# Editing a nanobody against a DUF5615 domain-containing protein

Target, a DUF5615 domain-containing protein: MSAPSSQPVELALDEMFSPKIAEVLRERGHTVVAVVERLDLRAMTDDDLYTWATAERHWLLTENAKDFRPIMLRALQSDSATAGLLFTSSRTFLRSRHNPAPLIEAVHAWLLKGPPAPPLTEDWLFRATD

Starting nanobody, numbered sequentially rather than by an antibody scheme: QVQLQESGGGLVQTGGSLRLSCKASGRTSNIRQMAWSRQAPGKQREFVASIFLDDGATYYSGSVKGRFTVSRDNAKETVYLQMNDLKPEDSAVYYCAALEASEDGGDKTYTDYWGRGTQVTVSS

A model of the two together, with the target as the first chain:
């Protein structure tokens, strides 16, 4: 199933991710921001960050499904606009803050494919080789 | 290191205005963004406003948008927060923050610095 073909997806990286990931992905032509690069985003609660991502039409990459999925579900239930959630875990990408290369390649591959088609609003990040 | 000093806090009546200042000192050449946050008693610290020092781009929380304006004077290494139409819920300690982006061997490190805060009290 192909991505929405002509619209580049924009991605925000939650606080647990190294800004190096965003830097490399921007060098490869993607629109990516890391929360740690911006004081306004670093200061936000999860609710405020989700609202920001929705308004800025970004998908949000996070390891924190427990906190973000309920926020997204409340937005869906109220027929409000939503941001997409891209989930991963530290078990999938060990020590990614110190060795971000595997995560960079996975996110790059995901951005090239694009997000799942509506009405799907979440996806899981896997290692790029599979 | 970077040191931040807020000033301009005080007591003001509902509907009034106040202007806060934050002066950065020390090794300030790599500061890319400055911001204001606030904390009321018994509440979590919350973001108020920020400004990028290179291009002047600004961001505001929803609770203050349209009433507060953040601005900068790069020559004085100072940012300001103009607060208009103040409400009792704006009462808080206001903190200045700065984000330093430093580079060592191609790797960027982002470090935040915080001031000691200045009290703003809005009487009803």
């Amino acid at each position: 199933m192909s991505a929405p073909s002509s619209q580049p997806v924009e991605l925000a990286l939650d606080e647990m991710f190294s800004p190096k990931i965003a830097e490399v992905l921007r060098e490869r032509g993607h629109t990516v921001v890391a929360v740690v690069e911006r004081l306004d985003l670093r200061a936000m609660t999860d609710d405020d960050l989700y609202t920001w991502a929705t308004a800025e039409r970004h998908w949000l990459l996070t390891e924190n499904a427990k906190d973000f999925r309920p926020i997204m579900l409340r937005a869906l239930q109220s027929d409000s606009a939503t941001a997409g959630l891209l989930f991963t875990s530290s078990r999938t990408f060990l020590r990614s803050r110190h060795n971000p290369a595997p995560l960079i390649e996975a996110v790059h591959a995901w951005l090239l494919k694009g997000p799942p088609a509506p009405p799907l609003t979440e996806d899981w990040l896997f290692r790029a080789t599979d | 290191q970077v040191q931040l000093q807020e000033s301009g806090g005080g007591l003001v009546q509902t509907g009034g205005s106040l202007r806060l200042s934050c002066k950065a000192s020390g090794r300030t050449s790599n500061i890319r963004q400055m911001a204001w946050s606030r904390q009321a008693p018994g509440k979590q610290r919350e973001f108020v406003a920020s400004i990028f020092l290179d291009d002047g781009a600004t961001y505001y929380s929803g609770s203050v948008k349209g009433r507060f304006t953040v601005s900068r004077d790069n020559a004085k290494e100072t940012v300001y927060l103009q607060m208009n139409d103040l409400k009792p819920e704006d009462s808080a300690v206001y903190y200045c923050a700065a984000l330093e982006a430093s580079e060592d061997g191609g790797d960027k490190t982002y470090t935040d610095y915080w001031g000691r805060g200045t009290q703003v009290t809005v009487s009803s």

None of these binders has been made or tested; all structures and binding effects are computed predictions.

## 1. Positions 109 and 112

The binder's CDR3 takes two edits: T to V at position 109 and D to E at position 112. T109 has no lasting target contact, while D112 forms a salt bridge with target R42. Do these edits improve recognition?

Prediction: Yes, recognition improves, and this mutant becomes the running best. V109 still makes no steady contact. E112 keeps the bridge and also packs against target L39 and R42, so its extra reach may help, though neither edit is tested alone.

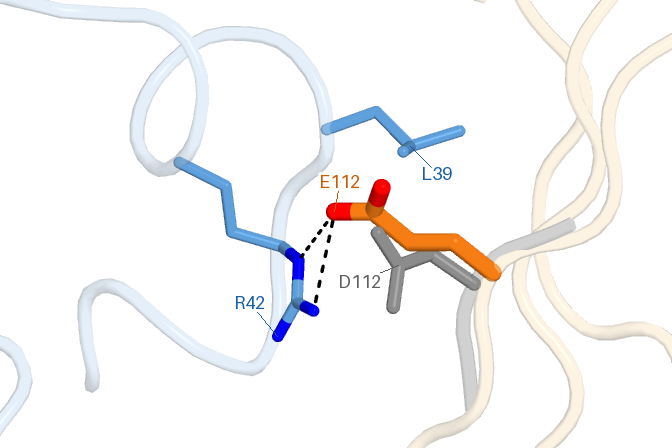
D to E at binder position 112 beside target L39 and R42, with the old side chain gray, the new one orange and target residues blue. Here and below, any dashes link polar atoms that lie close in one sampled model; the text follows the consensus of the predictions, so the two can differ.

## 2. Positions 98 and 99

The edits are A to R at position 98 and L to V at position 99, both in CDR3. A98 grazes target L39, and L99 rests against target E37, L39 and R42. Is binding lower or higher?

Prediction: Lower, so both edits are dropped. R98 finds no steady partner, and V99 reaches only L39. Binder A35 also loses L39, suggesting that this patch fits less snugly.

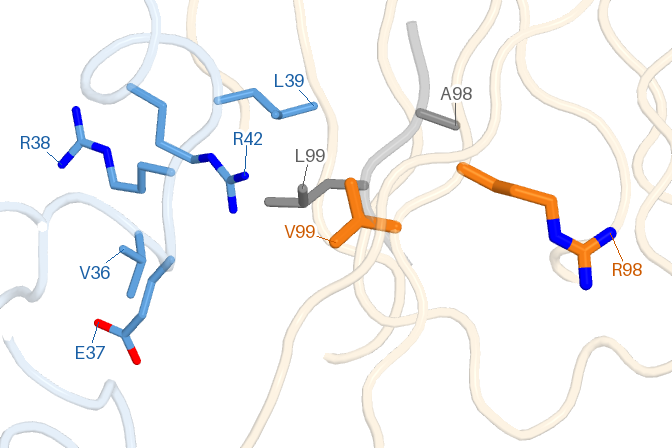
A to R at position 98 and L to V at position 99, near target E37, L39 and R42.

## 3. Positions 35 and 110

This mutant has A to W at position 35 in CDR1 and Y to R at position 110 in CDR3. A35 touches target L39, and Y110 lies against target P19 and E37. How does binding shift, if at all?

Prediction: It shifts sharply downward, and the edits are discarded. No reliable complex emerges. Tryptophan may crowd L39, or arginine may poorly replace a ring resting on proline.

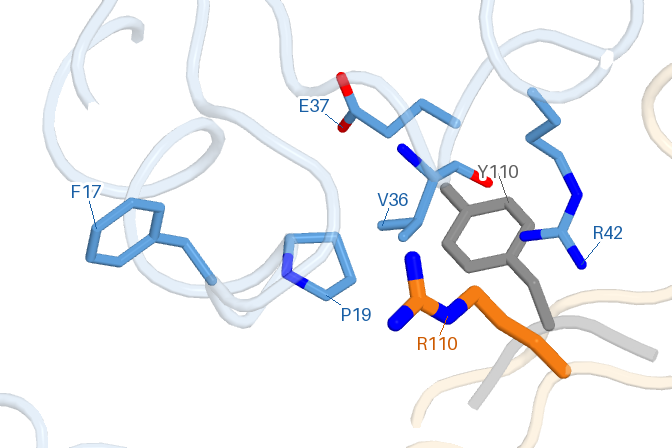
Y to R at position 110, laid onto the earlier pose near target P19, E37 and R42.

## 4. Positions 107 and 110

Here the edits are D to T at position 107, also in CDR3, and Y to W at position 110. D107 hydrogen-bonds to target S18, and Y110 contacts target P19 and E37. Does affinity improve?

Prediction: No, affinity drops steeply, and neither edit stays. The binder's placement is too uncertain to assign contacts. A larger ring may not fit at 110, though losing D107 could also contribute.

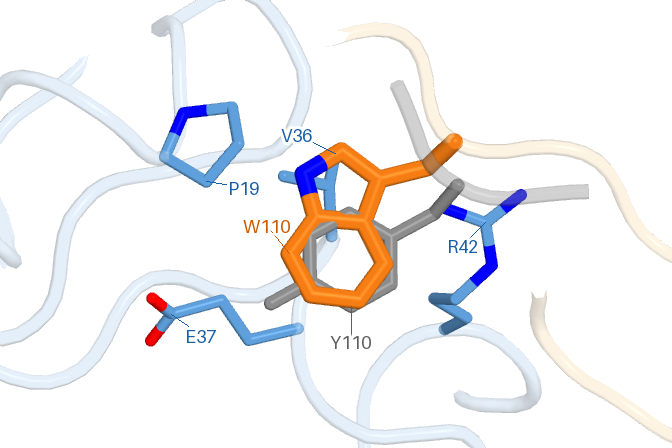
Y to W at position 110, with target P19, V36, E37 and R42.

## 5. Positions 52 and 110

The edits are F to Y at position 52 in CDR2 and Y to S at position 110. F52 leans on target R38, and Y110 on target P19 and E37. Which binds more tightly, this mutant or the running best?

Prediction: The running best, by far, so it stays. The mutant has no dependable binding geometry. Replacements of Y110 that are charged, larger or smaller all accompany large losses, suggesting that tyrosine's particular shape matters, although each comes with a second edit.

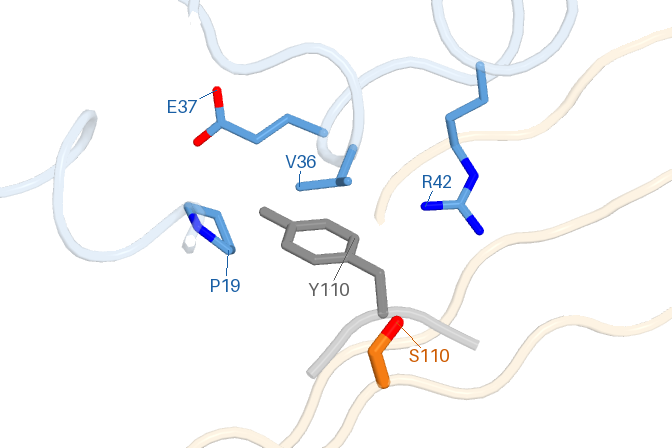
Y to S at position 110, laid onto the earlier pose near target P19 and E37.

## 6. Positions 107 and 108

CDR3 receives D to Q at position 107 and K to F at position 108. D107 hydrogen-bonds to target S18. K108 packs against target P19 and E23, forming a salt bridge with the latter. Does recognition improve?

Prediction: No; recognition is about the same, and the edits are not kept. Q107 settles against target R97, while F108 still covers P19 and E23. Packing may compensate for the lost polar bonds.

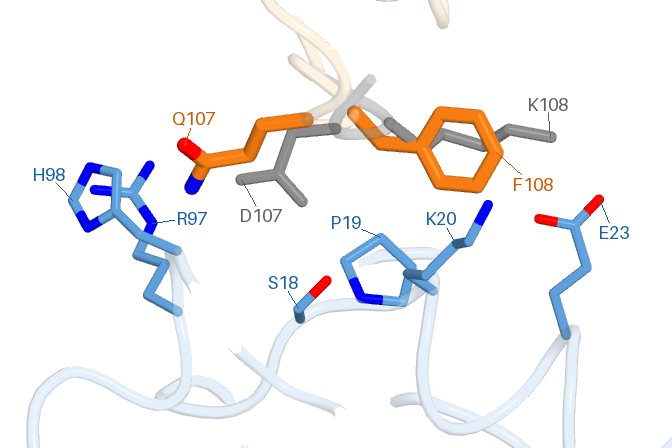
D to Q at position 107 and K to F at position 108, near target S18, P19, E23 and R97.

## 7. Positions 52 and 99

This mutant combines F to V at position 52 with L to V at position 99. F52 touches target R38, and L99 touches target E37, L39 and R42. Is binding lower or higher?

Prediction: Much lower, and both edits are set aside. No convincing bound arrangement appears. Shortening two contacting side chains may leave too little against the target, and V99 now features in two weaker mutants.

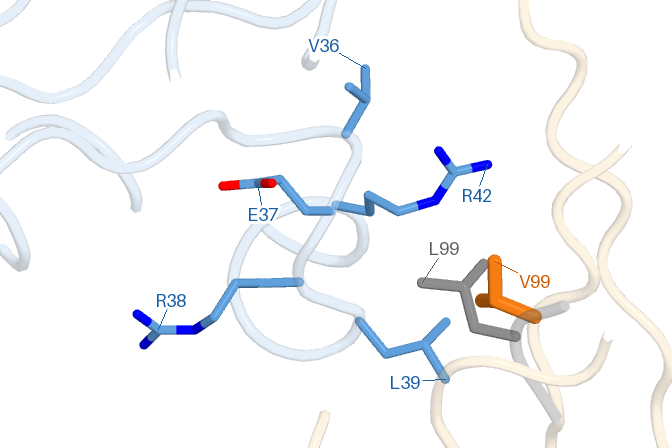
L to V at position 99, with target V36, E37, R38, L39 and R42.

## 8. Positions 33 and 108

The edits are Q to M at position 33 in CDR1 and K to L at position 108. Q33 packs against target L39 and hydrogen-bonds to its backbone. K108 contacts target P19 and pairs with target E23. How does binding shift, if at all?

Prediction: It shifts far downward, so neither edit is retained. The complex cannot be modelled with confidence. Since mutant 6 tolerates losing the lysine, suspicion falls more on methionine, which lacks glutamine's hydrogen-bonding amide.

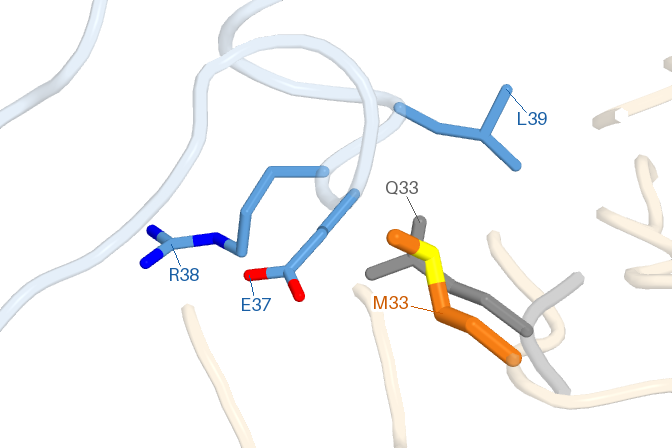
Q to M at position 33, beside target E37, R38 and L39.

## 9. Positions 33 and 59

Q to M at position 33 now comes with Y to G at position 59 in CDR2. Q33 bonds to the backbone of target L39, and Y59 lies against target R38 and D40. Does affinity improve?

Prediction: No, affinity falls heavily, and the running best stands. Again there is no trustworthy placement. The result fits a need for hydrogen bonding at 33, but removing the whole side chain at 59 could also explain it.

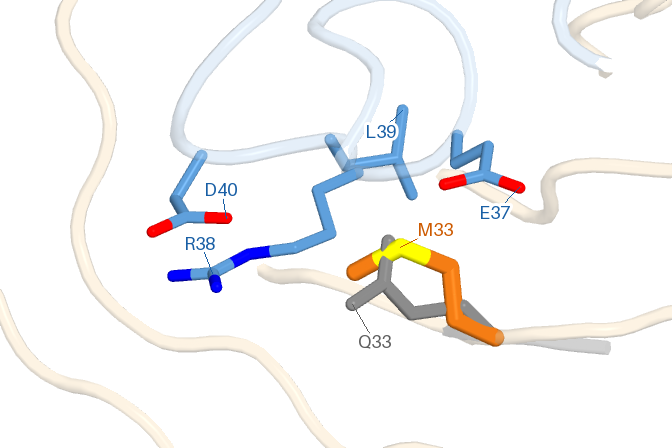
Q to M at position 33, laid onto the earlier pose beside target E37 through D40.

## 10. Positions 32 and 55

The edits are R to K at position 32 in CDR1 and D to T at position 55 in CDR2. Neither original residue steadily touches the target. Which binds more tightly, this mutant or the running best?

Prediction: The mutant, which becomes the running best. K32 and T55 make no lasting contacts either, so direct interactions do not explain the gain. Elsewhere, binder Q33 adds a hydrogen bond to the backbone of target E37 and packs against R38, and binder D107 bridges to target R97. The effect may be indirect.

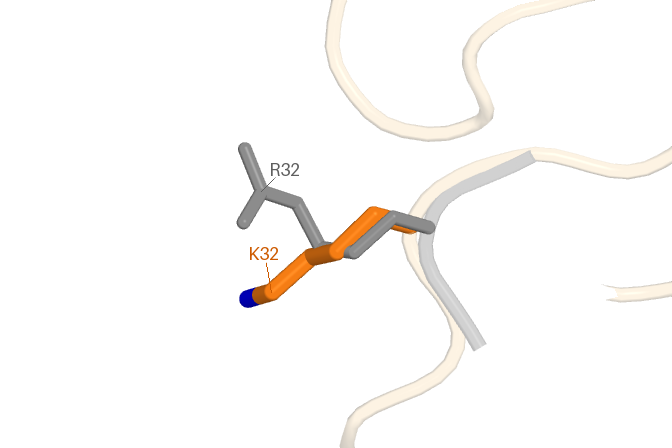
R to K at position 32, with no target residue close enough to be drawn.

## 11. Positions 107 and 108

This mutant carries D to W at position 107 and K to W at position 108. D107 engages target S18 and R97, and K108 engages target P19 and E23. Does recognition improve?

Prediction: No, recognition worsens, and the edits are dropped. W107 packs against target R97 and H98 and hydrogen-bonds to the R97 backbone. W108 covers target P19 and K20 and hydrogen-bonds to E23. These contacts apparently fail to repay two lost salt bridges and the added bulk.

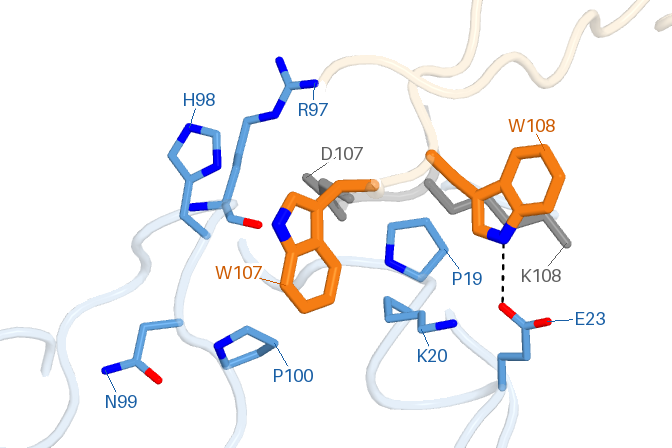
D to W at position 107 and K to W at position 108, near target P19, K20, E23, R97 and H98.

## 12. Positions 33 and 103

The edits are Q to E at position 33 and E to D at position 103 in CDR3. Q33 bonds to the backbone of target E37 and L39 and packs against R38 and L39. E103 has no steady partner. Is binding lower or higher?

Prediction: Neither; it is essentially the same, and the running best is unchanged. D103 remains unpaired. E33 keeps the packing and the L39 bond, but loses the E37 bond and sits near the like charge of target D40. The surviving bond may be why glutamate fares better than methionine.

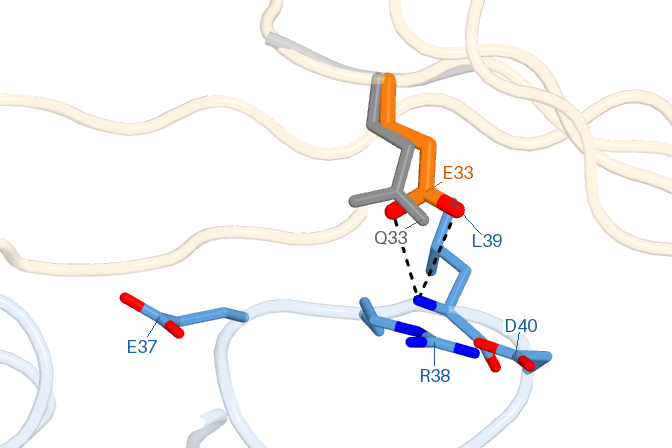
Q to E at position 33, beside target E37, R38, L39 and D40.

## 13. Positions 97 and 112

CDR3 takes A to F at position 97 and E to K at position 112. A97 just brushes target L39, while E112 packs against it and bridges to target R42. How does binding shift, if at all?

Prediction: It shifts strongly downward, and both edits are discarded. No credible complex forms in the model. Lysine would face a like charge at R42, and phenylalanine may crowd L39; either could be responsible.

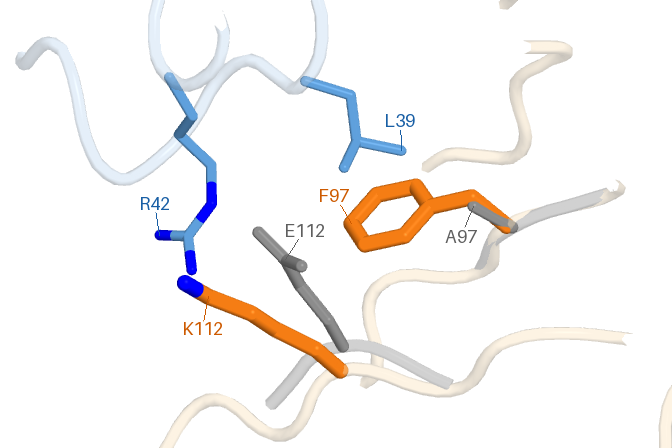
A to F at position 97 and E to K at position 112, laid onto the earlier pose near target L39 and R42.

## 14. Positions 59 and 99

The edits are Y to H at position 59 and L to I at position 99. Y59 contacts target R38 and D40, and L99 contacts target E37, L39 and R42. Does affinity improve?

Prediction: No, affinity drops greatly, so neither edit stays. H59 keeps both neighbors and adds a hydrogen bond to R38, while I99 loses only E37. Such modest changes do not explain so large a fall, though isoleucine, like valine, branches close to the backbone and may fit poorly here.

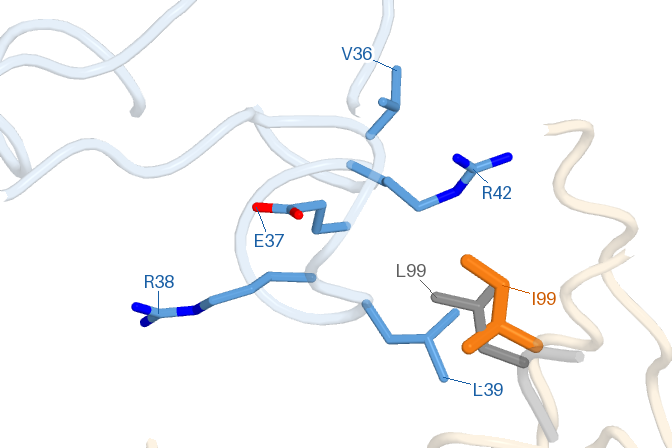
L to I at position 99, near target E37, L39 and R42.

## 15. Positions 35 and 108

This mutant has A to Y at position 35 and K to W at position 108. A35 touches target L39, and K108 meets target P19 and E23. Which binds more tightly, this mutant or the running best?

Prediction: The running best, by a wide margin, and it is kept. The mutant's position on the target is unresolved. Because W108 still permits a modelled complex in mutant 11, crowding at 35 seems the likelier cause.

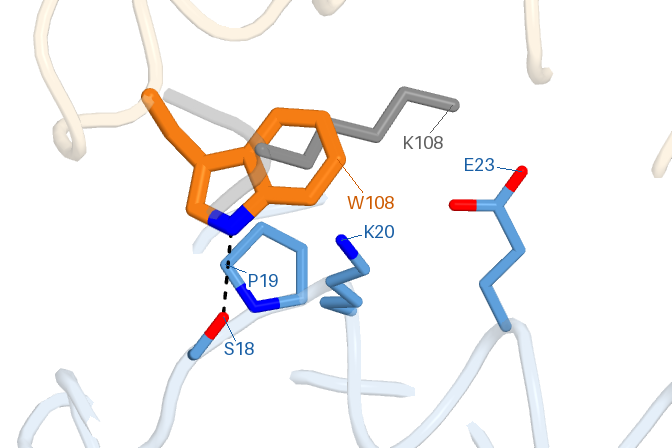
K to W at position 108, with target S18, P19, K20 and E23.

## 16. Positions 52 and 99

The edits are F to L at position 52 and L to D at position 99. F52 rests on target R38, and L99 on target E37, L39 and R42. Does recognition improve?

Prediction: Yes, recognition improves, and both edits are carried forward. L52 has no steady contact, while D99 still touches L39 and forms a salt bridge with R42. Aspartate offers a charge that leucine, valine and isoleucine lack, a plausible source of the gain, though L52 may contribute.

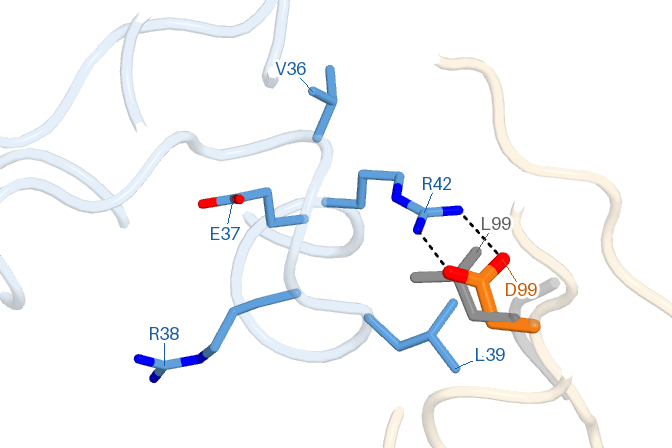
L to D at position 99, near target E37, L39 and R42.

## What this target wants from a binder

Mutant 16 is the best overall, with a confidently modelled interface and far better predicted binding than the start. It carries K32, L52, T55, D99, V109 and E112.

Final sequence: QVQLQESGGGLVQTGGSLRLSCKASGRTSNIKQMAWSRQAPGKQREFVASILLDTGATYYSGSVKGRFTVSRDNAKETVYLQMNDLKPEDSAVYYCAADEASEDGGDKVYTEYWGRGTQVTVSS

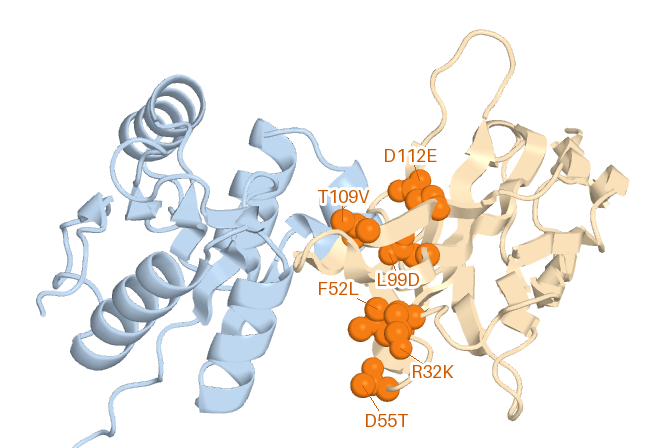
The final complex, with the target pale blue, the binder pale orange and side chains that differ from the start as orange spheres.

The predictions favor a close fit around target L39, which is touched by binder Q33, A35, framework F47, D99 and E112. They favor a small side chain at 35, one that can hydrogen-bond to the target backbone at 33, and acids at 99 and 112 to pair with target R42.

Two binder tyrosines appear worth keeping: Y59 against target R38 and D40, and Y110 against target P19, V36, E37 and R42. Binder E103, D107 and K108 add salt bridges to target K20, R97 and E23, respectively, though these positions tolerate some change.

The predictions disfavor large rings at 35 or 97, methionine at 33, valine or isoleucine at 99, paired tryptophans at 107 and 108, a positive charge at 112, and replacing either tyrosine. Because every edit comes with a partner, these preferences remain inferences.